# An antibody Fv against a DUF1476 protein, mutation by mutation

The starting design was an antibody Fv that lay across several helices and a connecting loop of its target, a DUF1476 domain-containing protein from Hyphomicrobiales. All structures described here were modeled, and the effects on binding are computed estimates that no experiment has tested.

Target sequence: MSTFDQREESFEKRFAHDEERQFRAEARRNKLLGLWAAEKLGKSEAEARAYADGLVAAEVNADASERVFLRVKQDFAAKGIDQSDHQIRRTMEELLAQAIQEISAGI

Starting design: VH: QVQLVQSGAEVKKPGASVKVSCKASGYSFKYRPIHWVRQAPGQGLEWMGYIFPYFDVTKYNEKFKGKATMTSDTSASTAYMELSSLRSDDTAVYYCARYGYFSSYLAYWGQGTTVTVSS VL: DIVMTQSPSTLSASVGDRVTITCKASQSIYSFLAWYQQKPGKAPKLLISDANSLQSGVPSRFSGSGSGTEFTLTISSLQPDDFATYFCQQYFSSVYTFGQGTKLEIK

Predicted starting complex, target first:
């Protein structure tokens, strides 16, 4: 196995043993963000669930927060929703805190 | 190390079904989606969809809705893709793939499964 | 769906040549673009992520550039091992799409 393969394996091993709790928190944050955004986009309950599932499935990788932010920002701009970058990012932070609390409470 | 090992080549008649497997190792299977990608002979790559085991969520490319069914067995760390009502134009190599640690580009690929549909 | 259009479809070049392959997206994908190399009978191999980030073990003669809707893959001095088909792929959307491919033939 090459040095390149060993480095990739090291990152994957560390993630595989790390913080299921962090995975769950970020995934739940993305679900909550999707529901929040879908409400502002005027989606029905079924459409909102599908929208949120798409954000959750986008990824829970090291760089996923920026991609999720850009996705919501793009969708808001397309529909003329007046939410600033700061408002979206603040909501993401608040929803991460909420997700962590819910996971700690067994919800 | 992340590995994706697929089931062997299949030869089928039109109208049959086939179920391709993708056994994953080297990571916690349920916390990453498995994507499926098709390549017809001499053609480009077509994304078919993914299954995300932890959420029990599937996403299909609209082209393959009704043709493909994606499932997984978390206890066996294995994803499946079933193709129904096979036609000759379903002849292709089918790949499973997983995204990378840092972002969702497809970093890890199975060796591919050739499905041949002929009378 | 985000349409990815590659050009050219086939490219013939000699060892030592500089070659450029382009990829256009039907809407902004920011920098969420990957380049893959595929040799006959083999699975695709990731070369470049995030439009311009070389994967470990990929020779430095490969480079990527672009953002938004227009991207390029450049091989600065073509080698015999570079004979392959190249694909771009966007991963900004949860619905992934590939370019149609560019077959690089060595004269």
């Amino acid at each position: 196995m090459s040095t390149f393969d060993q480095r990739e394996e090291s990152f994957e091993k560390r993630f595989a043993h790390d913080e299921e709790r962090q995975f769950r928190a970020e995934a739940r944050r993305n679900k909550l963000l999707g529901l929040w955004a879908a409400e502002k986009l005027g989606k029905s309950e079924a459409e909102a669930r599908a929208y949120a599932d798409g954000l959750v499935a986008a990824e829970v990788n090291a760089d996923a927060s920026e991609r999720v932010f850009l996705r919501v920002k793009q969708d808001f701009a397309a529909k003329g929703i007046d939410q600033s970058d700061h408002q979206i990012r603040r909501t993401m932070e608040e929803l991460l805190a909420q997700a962590i609390q819910e996971i700690s409470a067994g919800i | 190390q992340v590995q994706l090992v697929q089931s062997g080549a299949e030869v089928k008649k039109p109208g049959a079904s086939v179920k391709v497997s993708c056994k994953a190792s080297g990571y916690s299977f349920k916390y990453r989606p498995i994507h499926w990608v098709r390549q017809a002979p001499g053609q480009g790559l077509e994304w078919m969809g993914y299954i995300f085991p932890y959420f029990d969520v599937t996403k299909y490319n609209e082209k393959f809705k009704g043709k493909a069914t994606m499932t997984s067995d978390t206890s066996a760390s294995t994803a499946y893709m079933e193709l129904s009502s096979l036609r000759s134009d379903d002849t292709a190599v089918y790949y499973c793939a997983r995204y990378g640690y840092f972002s969702s580009y497809l970093a890890y690929w199975g060796q591919g499964t050739t499905v041949t549909v002929s009378s | 769906d985000i349409v990815m259009t590659q050009s050219p479809s086939t490219l013939s070049a000699s060892v030592g040549d500089r070659v450029t392959i382009t990829c256009k997206a039907s809407q902004s994908i920011y920098s969420f673009l990957a380049w893959y190399q595929q040799k006959p009978g083999k699975a695709p191999k990731l070369l470049i992520s995030d439009a311009n980030s070389l994967q470990s073990g990929v020779p430095s003669r490969f480079s990527g550039s672009g953002s938004g809707t227009e991207f390029t893959l450049t091989i600065s001095s073509l080698q015999p091992d570079d004979f392959a088909t190249y694909f771009c792929q966007q991963y900004f959307s949860s619905v992934y799409t590939f370019g149609q491919g560019t077959k690089l033939e060595i004269k």

Numbering runs sequentially along each chain, and binder residues are marked VH or VL. VH Tyr31, Phe52, Tyr54 and Phe55 gathered around target Phe23. CDR-H3 reached both the target's N-terminal region, around Phe11, and its loop at Asn61 and Asp63. VL Tyr30, Phe32 and Phe92 covered the helix bearing target Arg67 and Leu70. This design was the first baseline, the running best against which a variant was judged.

## CDR-H3 and the target's N-terminal region

The first variant put alanine in place of VH Arg98 and serine in place of VH Phe102. The arginine had formed a salt bridge with target Glu12, while the phenylalanine had rested on target Phe11 and shared a backbone hydrogen bond with Asp63. The pair was predicted to improve binding and became the baseline.

VH Ala98 made no lasting contact, VH Ser102 only grazed the target loop, and neighboring residues lost contacts with target Glu8, Phe11 and Asn61. These losses do not explain the gain, though they suggest that the N-terminal contacts were dispensable.

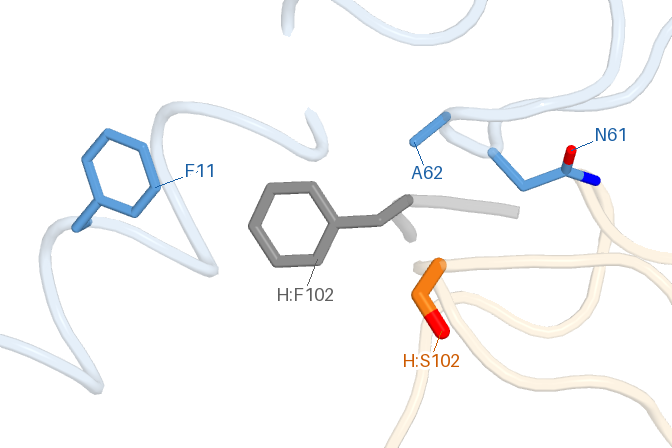
Serine (new, orange) in place of VH Phe102 (old, gray), with target Phe11, Asn61 and Ala62 in blue. Each close-up shows one of several predicted models, with close polar atoms joined by dashes; some don't hold up in repeat predictions, and the text doesn't count them.

## The Phe23 patch and the loop leading to Arg67

Next came aspartate in place of VH Ser28, which had no stable partner, and tryptophan in place of VH Tyr54, which lay against target Arg24. This variant scored below the baseline. The tryptophan covered target Phe23 and Arg24, and nearby residues gained contacts, while the aspartate found none. The larger ring or the added charge may have cost more than the extra packing returned.

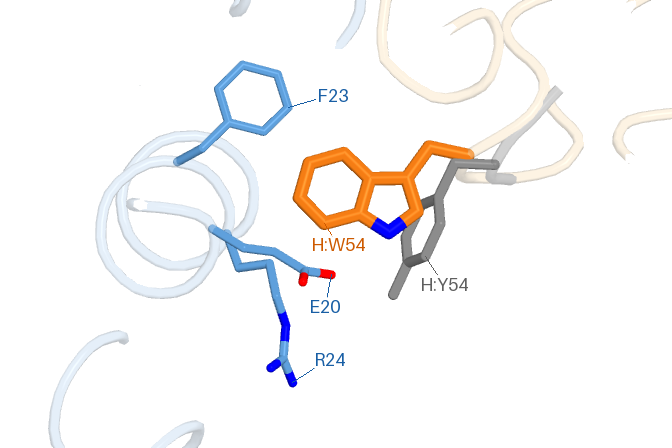
Tryptophan in place of VH Tyr54 near target Glu20, Phe23 and Arg24, with the old binder overlaid on the new pose.

Threonine in place of VH Ser104 was paired with asparagine in place of VL Tyr30. The serine had hydrogen-bonded to target Glu59 and Arg67, and the tyrosine had leaned on target Leu70. The calculation strongly disfavored the pair. No reliable binding arrangement emerged, so crowding by threonine's methyl group and loss of aromatic cover for the leucine remain only possible causes.

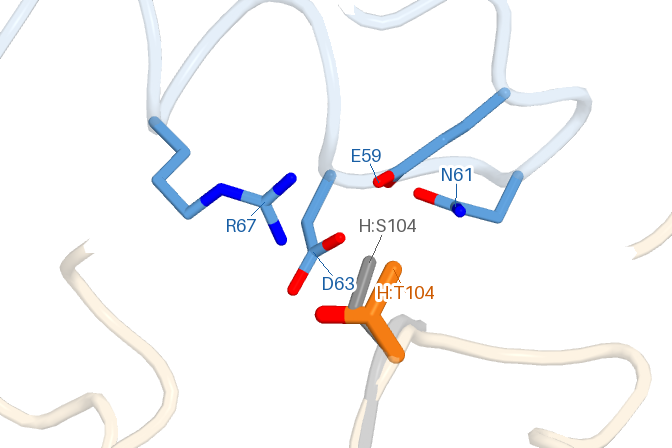
Threonine in place of VH Ser104, overlaid on the baseline pose beside target Glu59, Asn61, Asp63 and Arg67.

Another variant carried tyrosine in place of the unengaged VH Ser28 and asparagine in place of VH Phe52, whose ring had met target Phe23. It was inferior by the score. The tyrosine reached target Phe15, but the asparagine only brushed Ala57. A new peripheral contact probably could not repay the loss of a central aromatic ring.

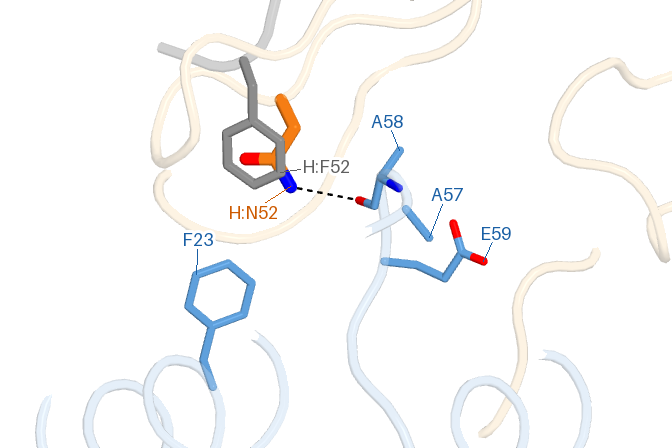
Asparagine in place of VH Phe52, with target Phe23, Ala57, Ala58 and Glu59.

Phenylalanine in place of VH Tyr31 and lysine in place of VH Phe52 altered two neighbors of target Phe23; the tyrosine had also touched target Glu20. The mutations were predicted to impair binding. VH Phe31 preserved the old packing, whereas the lysine left target Phe23 to lie on Ala58 and hydrogen-bond to the Val56 backbone. Losing the ring at VH position 52 was again a plausible cause.

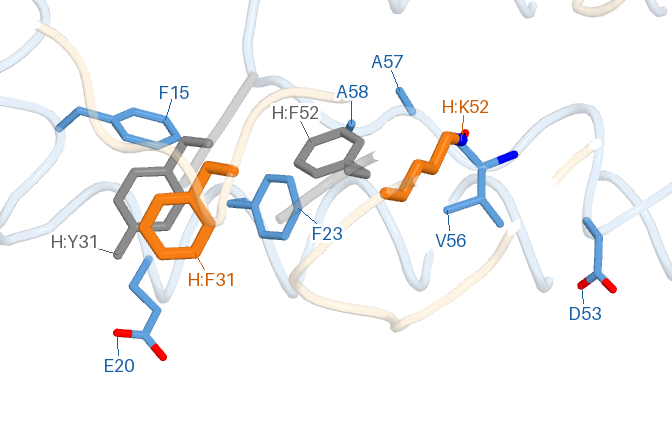
Phenylalanine in place of VH Tyr31 and lysine in place of VH Phe52, with target Glu20, Phe23, Val56 and Ala58.

Tyrosine in place of VH Phe55, which touched target Ala27, came with serine in place of VH Tyr99, which rested on target Glu59. The variant scored far below the baseline. The new tyrosine contacted target Phe23, Ala27 and Val56, while the serine had no steady partner. A hydroxyl is costly to bury among nonpolar groups, which may have mattered, as may the ring removed from CDR-H3.

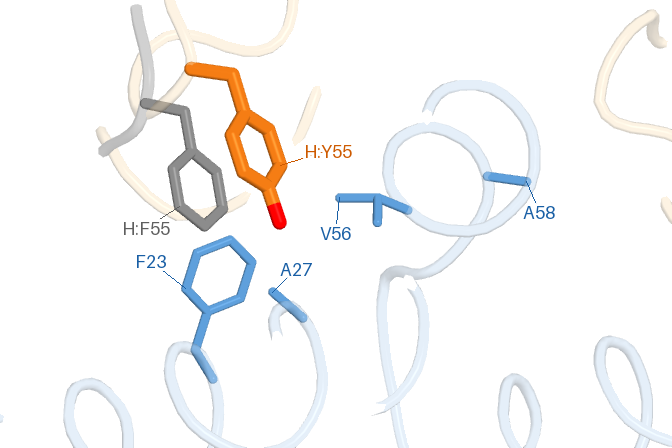
Tyrosine in place of VH Phe55, with target Phe23, Ala27, Val56 and Ala58.

Lysine in place of VH Ser104 was combined with alanine in place of VH Tyr105. The serine had bonded to target Glu59 and Arg67; the tyrosine had no consistent target contact. The calculation favored this variant, and both mutations entered the baseline.

The pose shifted. The lysine lay along target Ala62 and Arg67, despite the arginine's like charge, and hydrogen-bonded to the Val60 backbone; the alanine stayed unengaged. VH Phe52 gained target Val60, VH Phe55 gained Ala57, and VH Tyr31 made a backbone hydrogen bond with Asn61. Contacts with target Arg24, Glu59 and Gln74 were lost. A closer fit around the loop probably outweighed those losses.

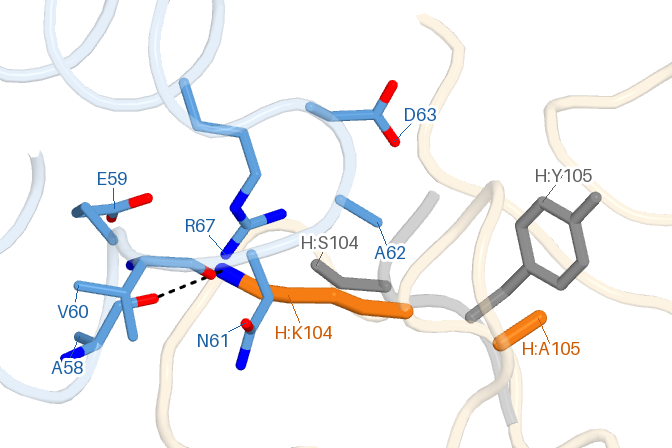
Lysine in place of VH Ser104 and alanine in place of VH Tyr105, with target Val60, Asn61, Ala62 and Arg67.

The following variant put tyrosine in place of VH Gly100, which skimmed target Ala62, and serine in place of VH Lys104, the partner of the target Val60 backbone. It scored below the baseline. The tyrosine hardly reached target Glu12, and the serine recovered its bonds to Glu59 and Arg67. The pose moved again, adding a salt bridge from VH Arg32 to target Glu12 but undoing the recently gained loop contacts. This suggested that the lysine had supported that fit, although the tyrosine could also have disturbed it.

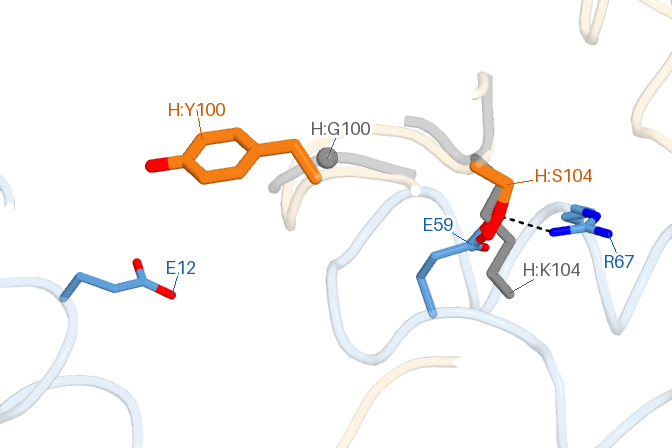
Serine in place of VH Lys104 and tyrosine in place of VH Gly100 near target Glu12, Glu59 and Arg67, with the old binder overlaid on the new pose.

## CDR-H2 and the tip of CDR-H3

In the baseline, VH Phe55 now sat among target Phe23, Ala27, Val56, Ala57 and Val60. Arginine in place of VH Phe55 was tried with asparagine in place of VH Ser103, which lightly touched target Ala62 and Asp63. Binding was predicted to be severely impaired. The complex could not be modeled with confidence, perhaps because this nonpolar patch offered nothing to balance a buried charge.

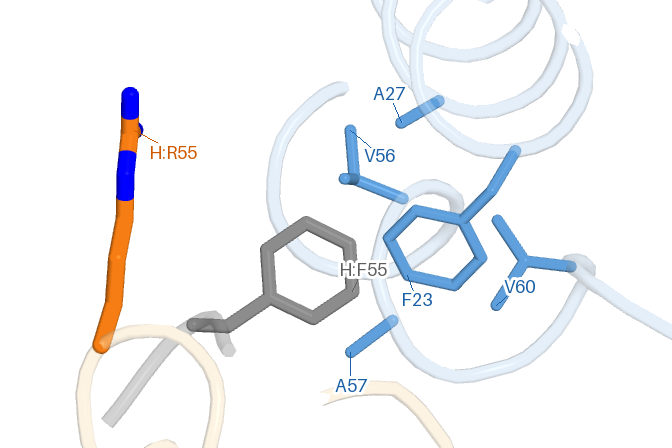
Arginine in place of VH Phe55, overlaid on the baseline pose among target Phe23, Ala27, Val56, Ala57 and Val60.

Aspartate in place of VH Phe55, at that same patch, accompanied phenylalanine in place of VH Ser102, which grazed target Ala62 and Asp63. The result was far inferior by the score. In a shifted pose, the aspartate had no stable contact and the restored VH Phe102 lay against target Glu8 and Phe11. Hydrogen bonds to target Val60 and Asn61 disappeared. The binder seemed to have traded its hold on the patch and loop for less useful N-terminal packing.

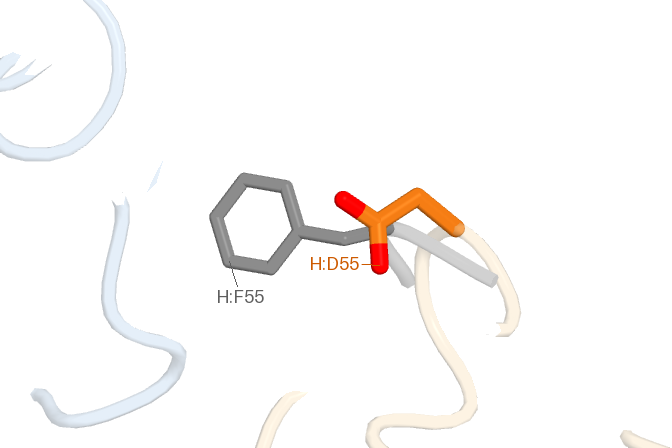
Aspartate in place of VH Phe55, with the old binder overlaid on the new pose and no target residue near enough to draw.

The same patch and loop contacts were probed by isoleucine in place of VH Phe55 and asparagine in place of VH Ser102. This variant was heavily disfavored by the calculation and had no dependable pose. Isoleucine is nonpolar but branched, and may not fill the space of a flat ring; the asparagine could also have contributed.

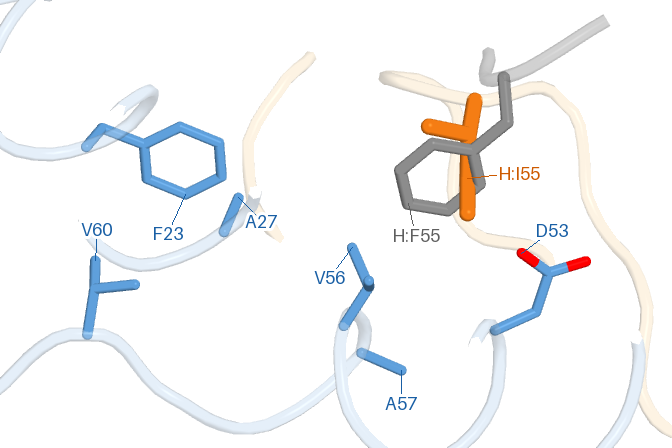
Isoleucine in place of VH Phe55, with target Phe23, Ala27, Val56, Ala57 and Val60.

## Where VH and VL meet target Asp63 and Arg67

Threonine in place of VH Tyr101 was joined by lysine in place of VL Asp50. The tyrosine had hydrogen-bonded to target Glu19, and the aspartate had sat close to target Asp63. Superior by the score, this variant became the baseline. The threonine only brushed target Ala62, but the lysine formed a salt bridge with Asp63. Turning repulsion into attraction was the likeliest source of the gain, though neither mutation was tested alone.

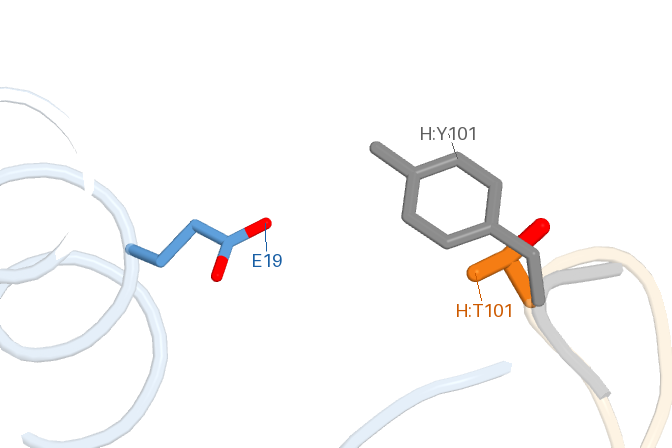
Threonine in place of VH Tyr101, with target Glu19.

Lysine in place of VH Ser103, at the fringe of target Ala62 and Asp63, came with isoleucine in place of VL Tyr91, whose backbone bonded to target Arg67. The pair scored far below the baseline. The lysine formed no salt bridge, and the isoleucine kept the backbone bond. VH Tyr99 lost its hydrogen bond to target Asn61, but the contacts hardly account for so large a drop.

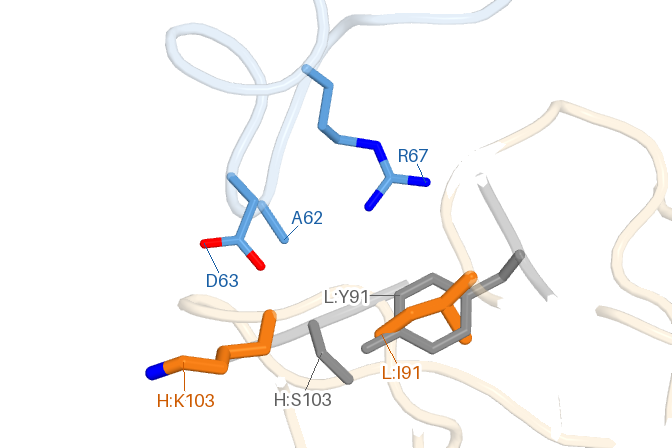
Lysine in place of VH Ser103 and isoleucine in place of VL Tyr91, with target Ala62, Asp63 and Arg67.

## The CDR-H2 rings and their surroundings

Aspartate in place of VH Phe55 was then paired with asparagine in place of VH Tyr99. The phenylalanine had filled the nonpolar patch, and the tyrosine had both packed against and hydrogen-bonded to target Asn61. The calculation strongly disfavored the variant and left its placement uncertain. Small polar side chains probably weakened the hold on patch and loop at once.

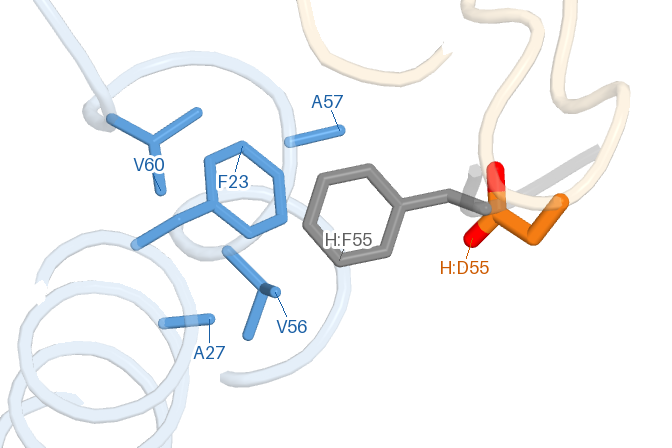
Aspartate in place of VH Phe55, overlaid on the baseline pose among target Phe23, Ala27, Val56, Ala57 and Val60.

Leucine in place of VH Tyr50, which just reached target Ala58, was combined with tyrosine in place of VH Phe55 in the patch. These mutations were predicted to impair binding greatly, and no convincing pose was found. As with the earlier tyrosine here, the hydroxyl may have suited the patch poorly, though the leucine might also have changed how CDR-H2 was supported.

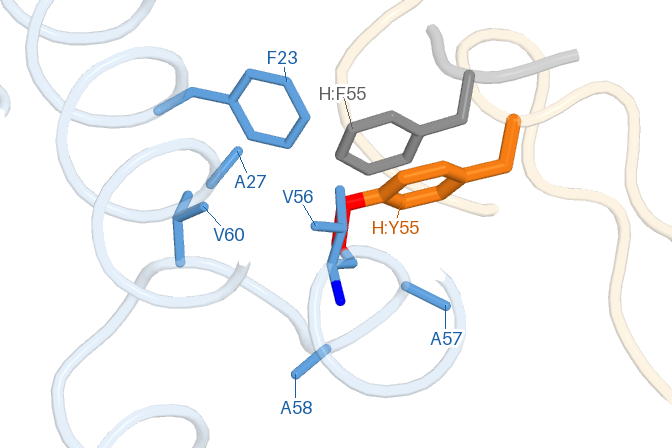
Tyrosine in place of VH Phe55, with target Phe23, Ala27, Val56, Ala57, Ala58 and Val60.

Phenylalanine in place of VH Tyr54, which lay on target Phe23, accompanied histidine in place of VL Gln27, which skimmed target Gln74. The variant scored about level with the baseline and was not carried forward. The new ring touched target Phe23 and Arg24, while the histidine had no lasting partner. Neither the hydroxyl nor the glutamine appeared to contribute much.

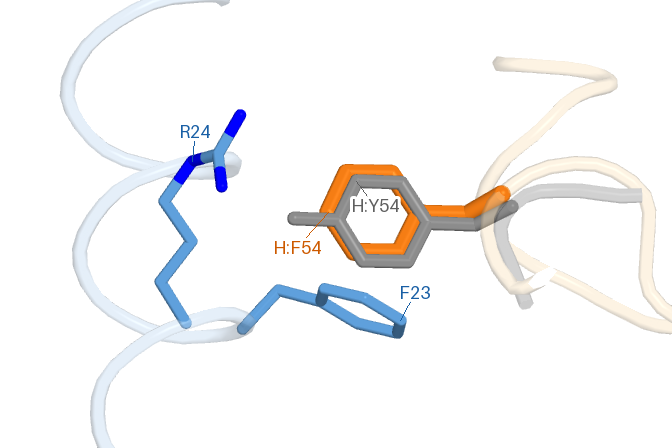
Phenylalanine in place of VH Tyr54, with target Phe23 and Arg24.

Leucine in place of VH Phe55, within the patch, was tried with tyrosine in place of VH Ser102, at the edge of target Ala62 and Asp63. By the score this was far inferior, and its pose remained unresolved. Leucine may have lacked the ring's broad packing surface, or the bulky tyrosine may have displaced CDR-H3.

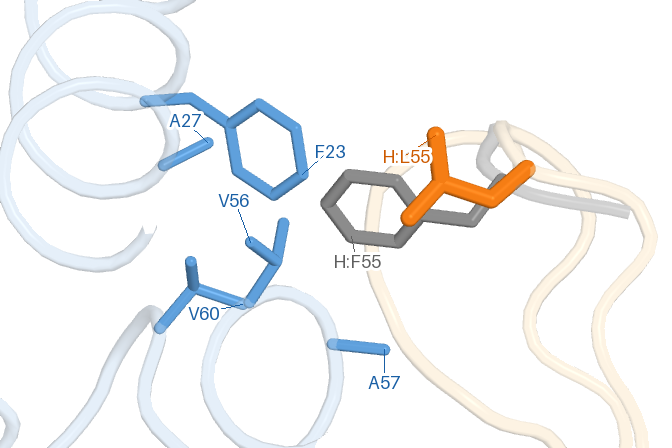
Leucine in place of VH Phe55, overlaid on the baseline pose among target Phe23, Ala27, Val56, Ala57 and Val60.

## The whole interface

The best design carried VH Ala98, Thr101, Ser102, Lys104 and Ala105, together with VL Lys50. It scored far above the starting design, and its interface was modeled with confidence.

Final design: VH: QVQLVQSGAEVKKPGASVKVSCKASGYSFKYRPIHWVRQAPGQGLEWMGYIFPYFDVTKYNEKFKGKATMTSDTSASTAYMELSSLRSDDTAVYYCAAYGTSSKALAYWGQGTTVTVSS VL: DIVMTQSPSTLSASVGDRVTITCKASQSIYSFLAWYQQKPGKAPKLLISKANSLQSGVPSRFSGSGSGTEFTLTISSLQPDDFATYFCQQYFSSVYTFGQGTKLEIK

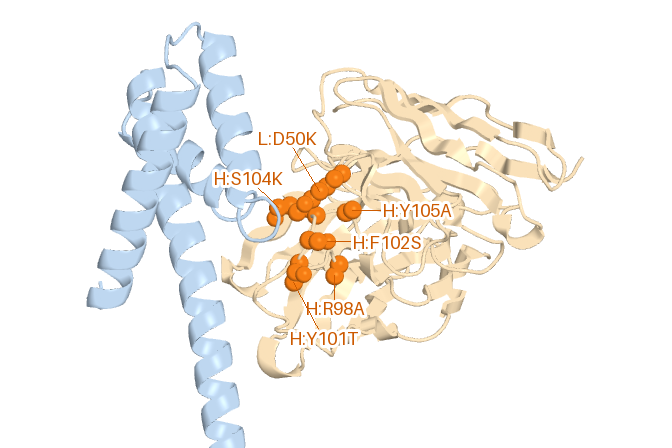
The final complex, with the target in pale blue, the binder in pale orange and side chains changed from the start as orange spheres.

The predictions favored aromatic rings at VH positions 31, 52, 54 and 55 around target Phe23, above all phenylalanine at 55 against target Ala27, Val56, Ala57 and Val60. Every replacement there, whether charged, aliphatic or tyrosine, was strongly disfavored, although each came with a second mutation. VH position 54 accepted tyrosine or phenylalanine.

Along the target loop, the favored arrangement had VH Tyr99 on Asn61, VH Lys104 reaching the Val60 backbone, and a positive charge at VL position 50 facing Asp63. On the adjoining helix, VL Tyr30 and Phe32 covered target Leu70, while the backbones of VL Tyr91 and Phe92 held Arg67.

The calculations argued against polar replacements for VH Phe52, an acid facing target Asp63, and bulky side chains at VH positions 100, 102 and 103, all on the evidence of paired mutations. Overall, they favored a close fit to the nonpolar patch and its neighboring loop over extra contacts with the target's N-terminal region.